A phenylalanine on a helix of the target, an ASCH domain-containing protein from the Terrabacteria group, gave this site its character: several side chains of the starting 90-residue minibinder gathered around its ring. Nearby lay a glycine-rich loop and a number of acidic residues.

Target sequence: MNQPAHIEAYWQAFLQQHPESILYETFQFAGGGAIGDTLGALVVAGTKTATCSAYDLYEKEGDALPQVGHYSIVLNSREEVLALIQTTHVEIVPFNEVSEEFALAEGEGDYEDWWEGHVRFFSQLLPQYDVPYREDMLVVCERFRVVQ

Starting binder sequence: MSDEERLRRAAERLRRRLEELYAAGASPDEITDAIFEIAYENLGPAAGFASNFRFVNGPDAIGDVELPPLDDAVKEVADERFRRAWRHLQ

The two are predicted to dock like this:
Amino acid sequence: MNQPAHIEAYWQAFLQQHPESILYETFQFAGGGAIGDTLGALVVAGTKTATCSAYDLYEKEGDALPQVGHYSIVLNSREEVLALIQTTHVEIVPFNEVSEEFALAEGEGDYEDWWEGHVRFFSQLLPQYDVPYREDMLVVCERFRVVQ
Amino acid sequence: MSDEERLRRAAERLRRRLEELYAAGASPDEITDAIFEIAYENLGPAAGFASNFRFVNGPDAIGDVELPPLDDAVKEVADERFRRAWRHLQ
């Protein structure tokens, strides 16, 4: 899909200085809106350095898994660029084996908040894809750094 | 406070906020922002976001709190945000 011209220009400027770089995606956290802006601000502040997703949905959506070294662009709700991030680690682990350290790196709340929120989200989301929710389902745990 | 009581209190605040927003002629995006924001503020980060599905697609009543029916435009915005969050909830 075509990106807005200012986002494409942003990526091309980076690519000119770093010609072997690969753009994985451009996105807003939490599907956008004000919550997405809050989470994006945590990335800019350096307090959010991780994100997590249901492994089975990658096949359902026909999407490639994230890869270490690839870049993504974080947007706010007005499609303004907040940050360029680079994936630094990717692990696929059972949901109930995600560490407290990783959960805290997602930048909000303690481990209990992280667990309860993701249980509620996954249990509501996965049935829409005909994927059963299980506490030991695989999740893709991604860490990243802010590049610019 | 129990999770159900927190949800009920969030629903009561949302009901009042929706009355204000509808009276002001707020857009579907503004109404959706309010739904998500009130859930977030009253139920916590990820748990608040996930509870938005309940406010939008669940029963009209939560305990003794009855939410006004949301129009289709608001539901469409909210459902799209929920689906788009699959990779980056938090």
């Amino acid at each position: 899909m075509n990106q807005p011209a200012h986002i494409e220009a942003y990526w091309q400027a980076f690519l000119q200085q770093h010609p072997e770089s690969i753009l994985y995606e451009t996105f807003q956290f939490a599907g956008g809106g004000a919550i997405g802006d809050t989470l994006g601000a945590l990335v800019v502040a350096g307090t959010k350095t991780a994100t997590c997703s249901a492994y089975d949905l990658y096949e359902k959506e026909g999407d490639a898994l994230p890869q270490v070294g690839h870049y993504s662009i974080v947007l706010n709700s007005r499609e303004e660029v907040l940050a360029l991030i680079q994936t630094t680690h990717v692990e696929i682990v059972p949901f109930n084996e995600v560490s407290e350290e990783f959960a805290l790196a997602e930048g909000e709340g303690d481990y209990e908040d992280w667990w309860e929120g993701h249980v509620r989200f996954f249990s509501q989301l996965l049935p829409q894809y005909d994927v059963p929710y299980r506490e030991d389902m695989l999740v893709v745990c991604e860490r990243f750094r802010v590049v610019q | 406070m129990s999770d159900e009581e927190r949800l009920r209190r969030a629903a009561e605040r949302l009901r009042r906020r929706l009355e204000e927003l509808y009276a002001a002629g707020a857009s579907p995006d503004e109404i959706t922002d309010a739904i998500f924001e009130i859930a977030y503020e009253n139920l916590g980060p990820a748990a608040g976001f996930a509870s938005n599905f309940r406010f939008v697609n669940g029963p009209d009543a939560i305990g003794d709190v009855e939410l006004p029916p949301l129009d289709d435009a608001v539901k469409e915005v909210a459902d799209e945000r929920f689906r788009r969050a699959w990779r980056h909830l938090q």

That phenylalanine was target F121. All structures and binding outcomes here were computed, not measured. Each step changed the best design so far, called the baseline.

## Step 1: A50T and H88Y

Binder A50 rested on target R120 and F121, while binder H88 hydrogen-bonded to target E25 and T51 beside F27 and F29. In predicted binding, A50T with H88Y was an improvement, and it became the baseline. Y88 lost those side-chain bonds but packed against target E25, F27, F29 and T51, keeping a backbone bond to A30. T50 made no lasting contact. The larger ring may have suited its aromatic neighbours, though neither change was tested alone here.

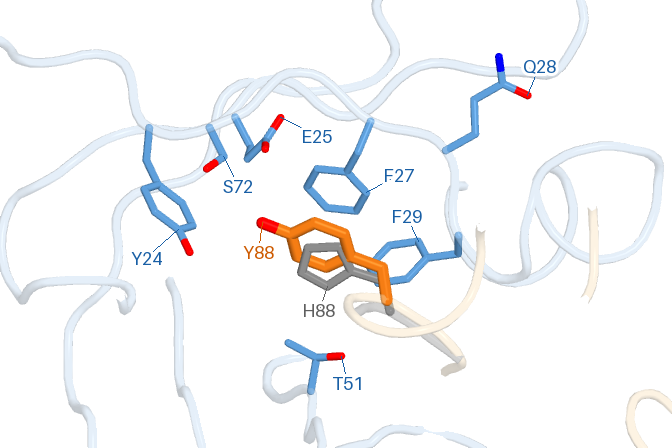
H88Y, old side chain gray and new orange, with target E25, F27, F29 and T51 in blue. Only one of the repeated predictions is pictured each time, with dashes for its possible hydrogen bonds; a bond that most other predictions lack is treated as absent in the text.

## Step 2: L89S

Binder L89 lay against target H118 and F121. What L89S did to modelled binding was essentially nothing, so leucine stayed. S89 retained only F121, and contacts gained elsewhere, including binder D33 bonding to the backbone of target A34, may have compensated.

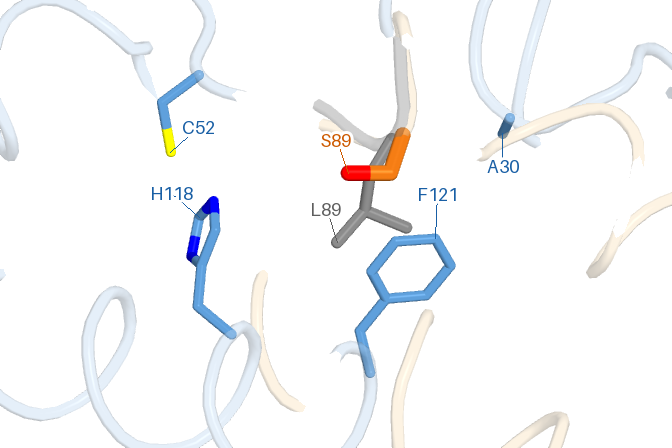
L89S beside target H118 and F121.

## Step 3: F53Y, R87E and Y88F

Binder F53 touched target Q124, binder R87 formed salt bridges with target E25 and D63, and binder Y88 sat against target F27 and F29. Here the changes sharply lowered expected binding, and the variant could not be placed reliably. Charge repulsion at position 87 was a plausible cause, but was not isolated.

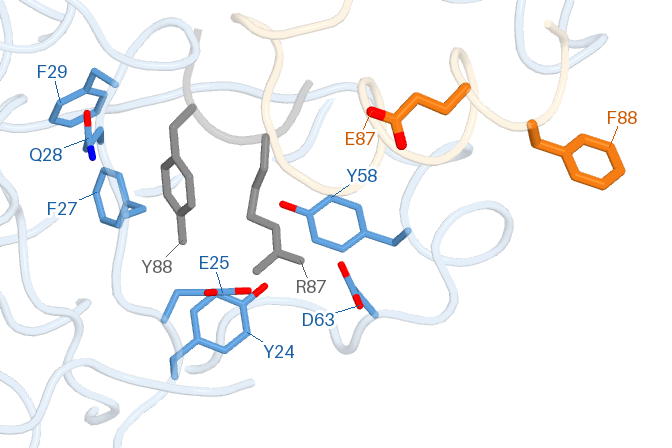
Y88F and R87E overlaid on the baseline pose, near target E25, F27, F29 and D63.

## Step 4: A85K, W86T and L89F

Binder A85 contacted target A30 and F121; binder W86 met target L57, Y58 and E61; binder L89 met target H118 and F121. The binder bearing these changes was predicted to fall far short of the baseline. No dependable pose emerged. Crowding by lysine or loss of the broad tryptophan surface might have been responsible.

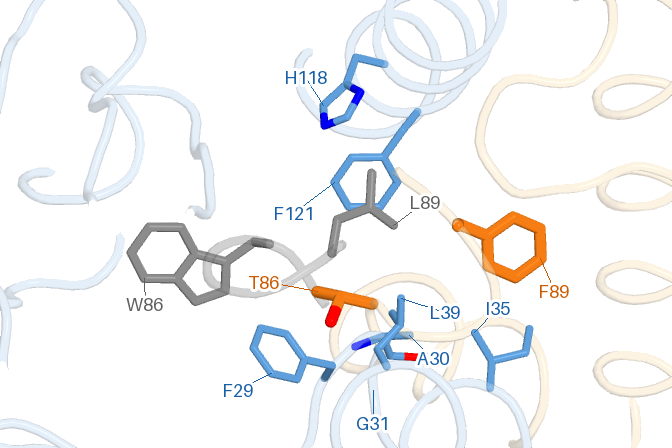
W86T and L89F overlaid on the baseline pose, with target A30, H118 and F121.

## Step 5: F36W

Binder F36 leaned on target I35. F36W could be thought of as a predicted upgrade to binding, and it was carried forward. W36 covered both A34 and I35, and binder D33 gained a bond to the backbone of A34, although binder Y40 left I35. The wider ring probably fitted this nonpolar patch more fully.

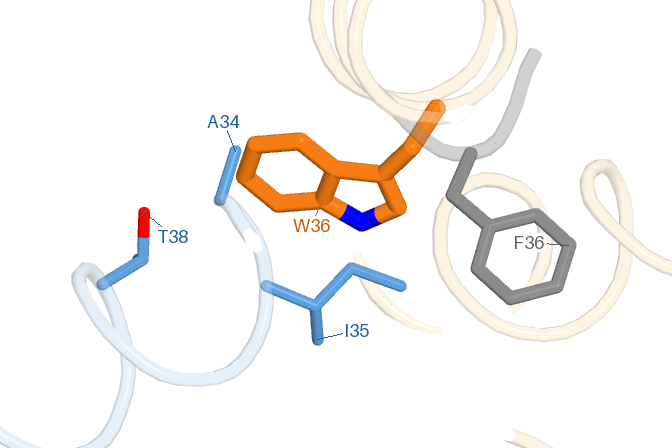
F36W beside target A34, I35 and T38.

## Step 6: F82Y and R87Y

Binder F82 nestled against target F121, Q124 and L125, and binder R87 paired with target E25 and D63. In computed binding, F82Y with R87Y was a long step backward, leaving no trustworthy pose. Either a hydroxyl in a largely nonpolar patch or removal of the positive charge could have explained it.

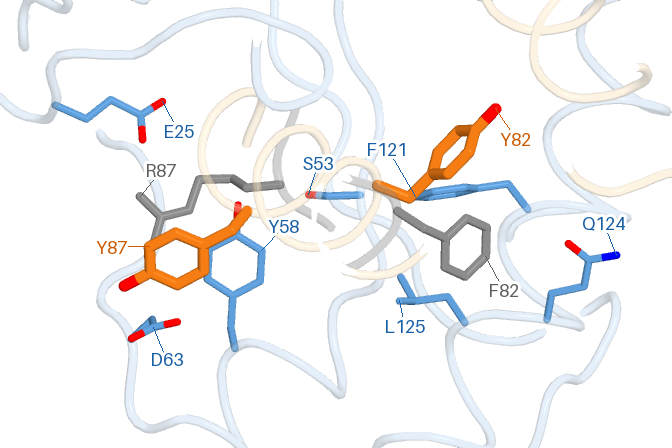
R87Y and F82Y with target E25, D63, F121 and L125.

## Step 7: F53L, R84M and L89Y

Binder F53 grazed target Q124, and binder R84 bonded to the backbone of target G31. Binder L89 touched target H118 and F121 and shared a backbone bond with A30. What this variant did to predicted binding was reduce it. L53 still grazed Q124, M84 lost the G31 bond, and Y89 traded the A30 bond for one to the backbone of target G117. The losses perhaps outweighed that gain.

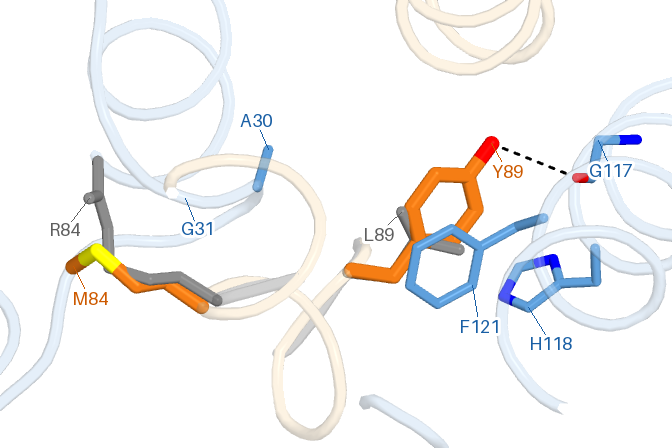
L89Y and R84M near target G31, G117, H118 and F121.

## Step 8: F49V, L89M and Q90E

Binder F49 lay on target I35 and F121, and binder L89 on target H118 and F121. Binder Q90 touched target L39, E106 and H118, its backbone bonding to K48 and T51. Here the changes raised modelled binding, and all three entered the baseline.

V49 met target A30 and F121, and M89 kept H118 and F121. E90 held its backbone bonds despite sitting near the like charges of target E106 and E108. The backbones of binder A46 and A47 also gained bonds to target R120. A smaller residue at 49 may have let that loop settle, but no single change could be credited.

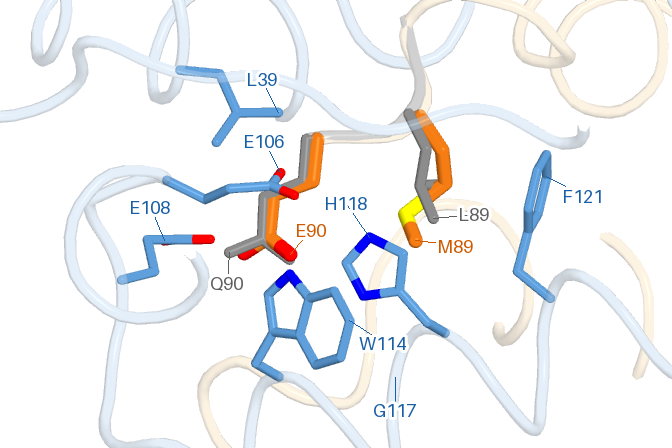
Q90E and L89M near target E106, E108, H118 and F121.

## Step 9: D79Q

Binder D79 had no persistent contact with the target. The binder bearing D79Q greatly underperformed the baseline in the prediction. Q79 gained a hydrogen bond to target Q128, while distant contacts shifted, with binder W36 leaving target A34. The contacts did not readily explain so large a loss.

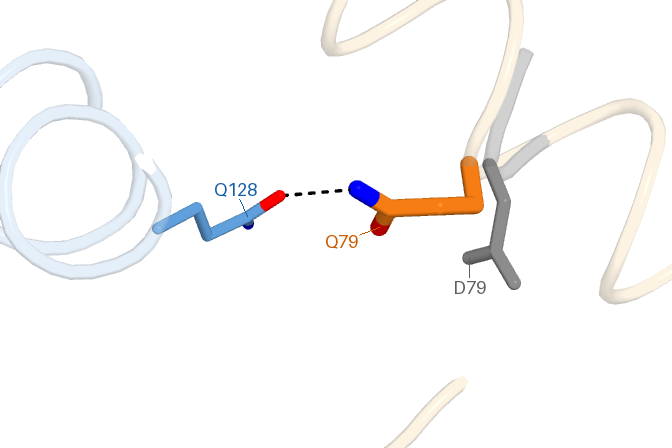
D79Q beside target Q128.

## Step 10: A46G and A47K

Binder A46 touched target E116, and both alanines bonded through their backbones to target R120. The pair amounted to a large downgrade in expected binding. K47 formed a salt bridge with target D113, but the R120 bonds vanished, as did the one from binder S51. The loop probably rearranged at a cost the salt bridge could not repay.

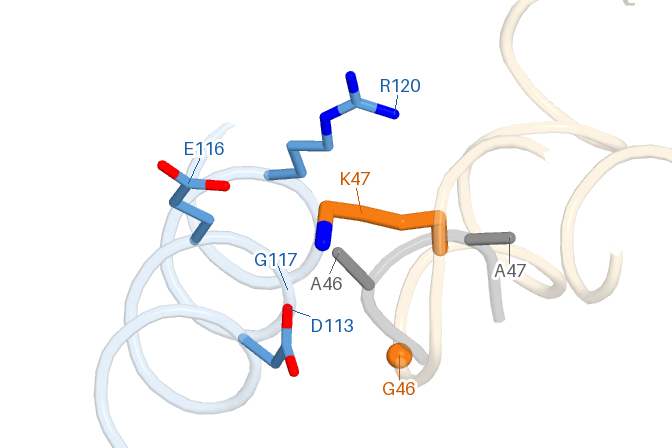
A46G and A47K near target D113, E116 and R120.

## Step 11: W86Y and E90F

Binder W86 spanned target L57, Y58, E61 and D63, and the backbone of binder E90 held target K48 and T51. In terms of predicted binding, these changes were a major setback. The variant had no reliable placement; a smaller ring at 86 or a bulky one at the chain's end might have disturbed the fit.

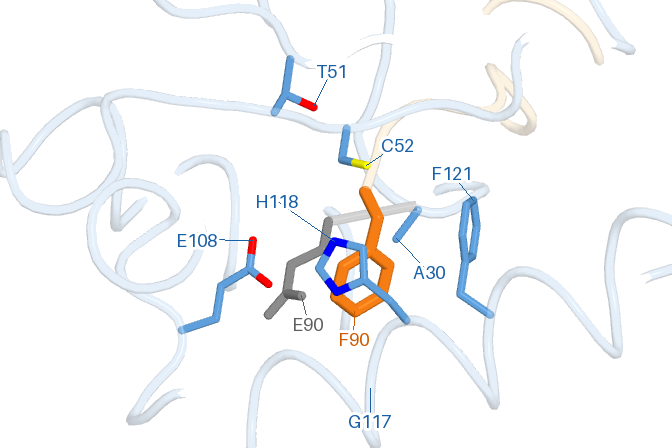
E90F with target T51, E108 and H118.

## Step 12: D33E and G48Y

Binder D33 packed against target A34 and bonded to its backbone, while binder G48 brushed target I35. The computed effect of this variant was to reduce binding greatly. E33 kept the bond and Y48 reached target A30 and I35, yet binder W36 lost A34, and binder P45 lost target G109 and D113. The added bulk possibly displaced its neighbours.

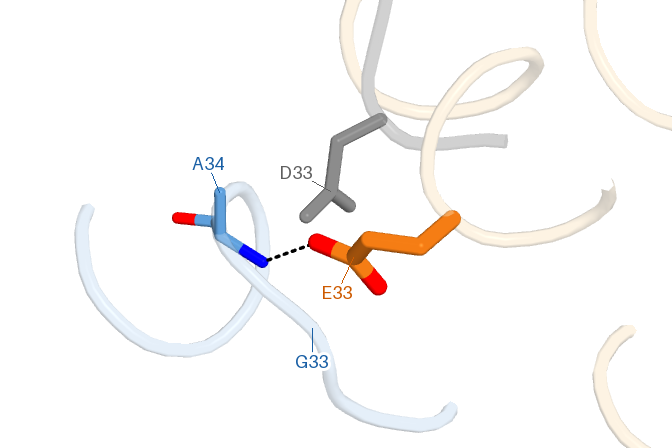
D33E beside target G33 and A34.

## Step 13: P45S

Binder P45 rested on target E108, G109 and D113. Here P45S lowered predicted binding steeply. Serine only skimmed the surface, and binder A46 and A47 lost their bonds to target R120. Proline's ring had likely both supplied packing and held the loop in shape.

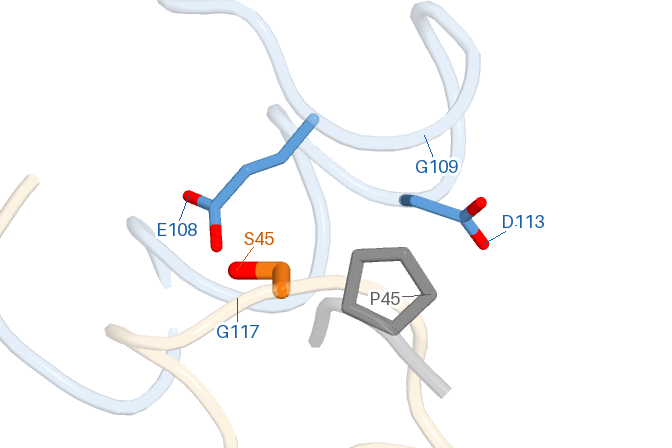
P45S near target E108, G109 and D113.

## Step 14: F53I

Binder F53 lay against target Q124. The binder bearing F53I was modelled to underperform the baseline. I53 scarcely reached Q124, and binder A47 and S51 lost their bonds to target R120. The shorter, branched side chain may have supported this helix less well than a flat ring.

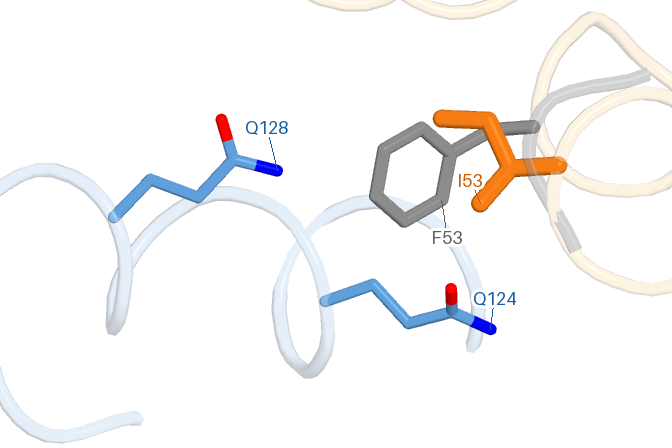
F53I beside target Q124 and Q128.

## Step 15: A46P

Binder A46 contacted target E116 and offered its backbone to target R120. A46P proved a severe downgrade to computed binding. P46 packed against target E108 and D113 instead, and neither it nor binder A47 bonded to R120. Proline's restricted backbone probably forced a different loop shape.

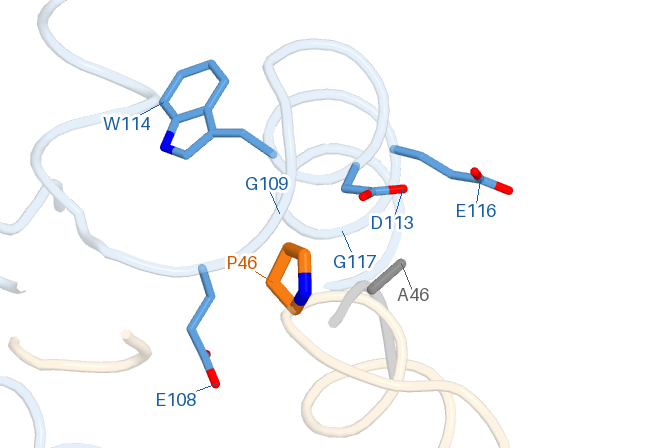
A46P near target E108, D113 and E116.

## Step 16: F82K

Binder F82 sat among target F121, Q124 and L125. In expected binding, F82K was a large step backward, with no credible pose. As a lone change, it suggested that this mostly nonpolar patch favored a hydrophobic ring over a flexible, charged chain.

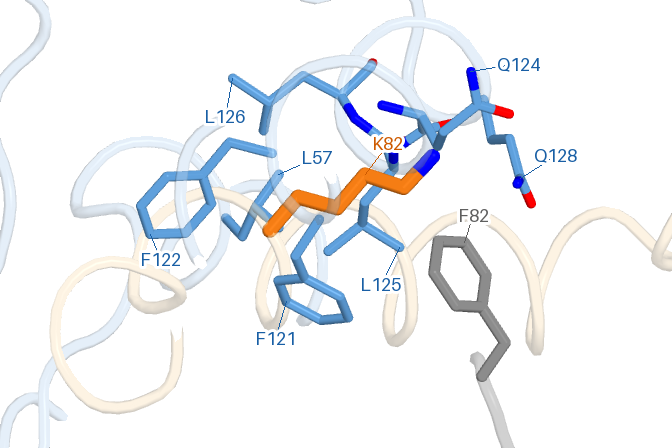
F82K overlaid on the baseline pose, near target F121, Q124 and L125.

## Step 17: A85K, Y88E and E90R

Binder A85 touched target A30 and F121, binder Y88 lay against target E25, F27 and F29, and binder E90 bonded to target K48 and T51. What the variant did to predicted binding was cut it drastically. Its placement was uncertain. New charges at packed positions 85 and 88 were plausible causes, and the effect of E90R could not be separated.

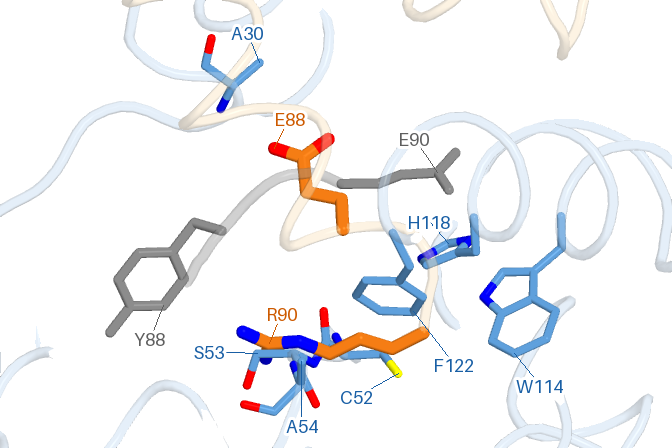
E90R and Y88E overlaid on the baseline pose, with target A30, C52 and H118.

## Step 18: T50A

Binder T50 by now packed against target R120 and F121. Here T50A, a return to the starting residue, strongly lowered modelled binding. A50 kept only R120, while binder A47 lost its R120 bond and binder V49 left target A30. In this baseline, threonine's extra bulk apparently helped seat the region.

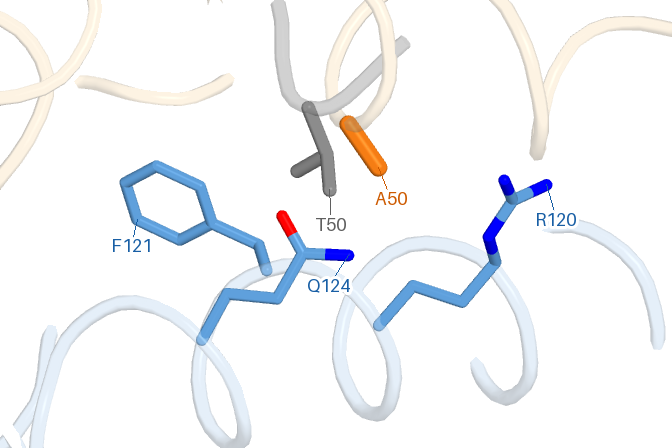
T50A beside target R120, F121 and Q124.

## Step 19: F82W, W86F and E90T

Binder F82 contacted target F121, Q124 and L125; binder W86 covered the patch around target Y58; binder E90 bonded to target K48 and T51. The binder bearing these changes was predicted to perform far below the baseline. No convincing pose was found, so a mismatch of ring sizes remained only a possibility.

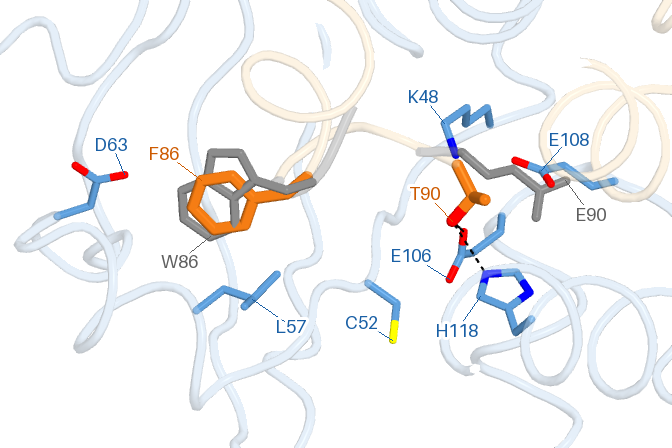
E90T and W86F with target K48, L57, D63 and H118.

## What the predictions favored

The best design was the baseline set in step 8, carrying F36W, F49V, A50T, H88Y, L89M and Q90E. Its predicted binding was far better than that of the start, and its interface was modelled with confidence.

Final binder sequence: MSDEERLRRAAERLRRRLEELYAAGASPDEITDAIWEIAYENLGPAAGVTSNFRFVNGPDAIGDVELPPLDDAVKEVADERFRRAWRYME

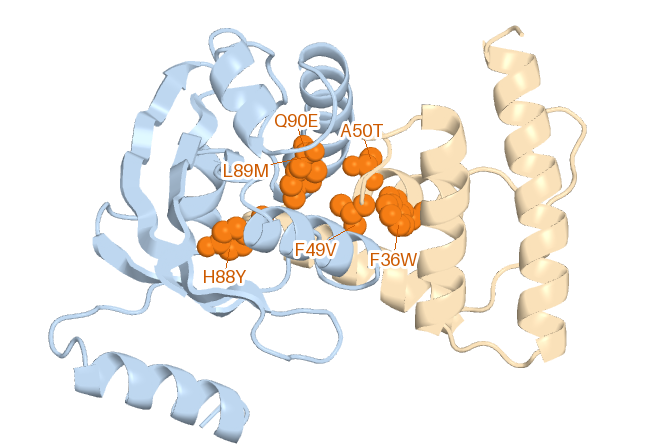
The final complex, target pale blue and binder pale orange, with side chains that differ from the start as orange spheres.

The predictions favored a largely nonpolar collar around target F121, built from binder V49, T50, F82, A85 and M89. Single changes supported phenylalanine over lysine at 82 and threonine over alanine at 50, whereas 89 tolerated serine in an earlier baseline. Aromatic rings also suited binder 36, with tryptophan on target A34 and I35, and binder 53, with phenylalanine on target Q124.

At the binder's end, the favored arrangement placed a broad W86 on target L57 and Y58, a positive R87 by target E25 and D63, an aromatic Y88 against target F27 and F29, and the backbone of residue 90 by target K48 and T51. These preferences were less certain, because those positions changed only in combination.

In the binder loop, the predictions favored P45 followed by alanines whose backbones reached target R120. The things to avoid were reshaping that loop, putting charge into the nonpolar collar, and trusting an added hydrogen bond or salt bridge without checking which contacts were lost.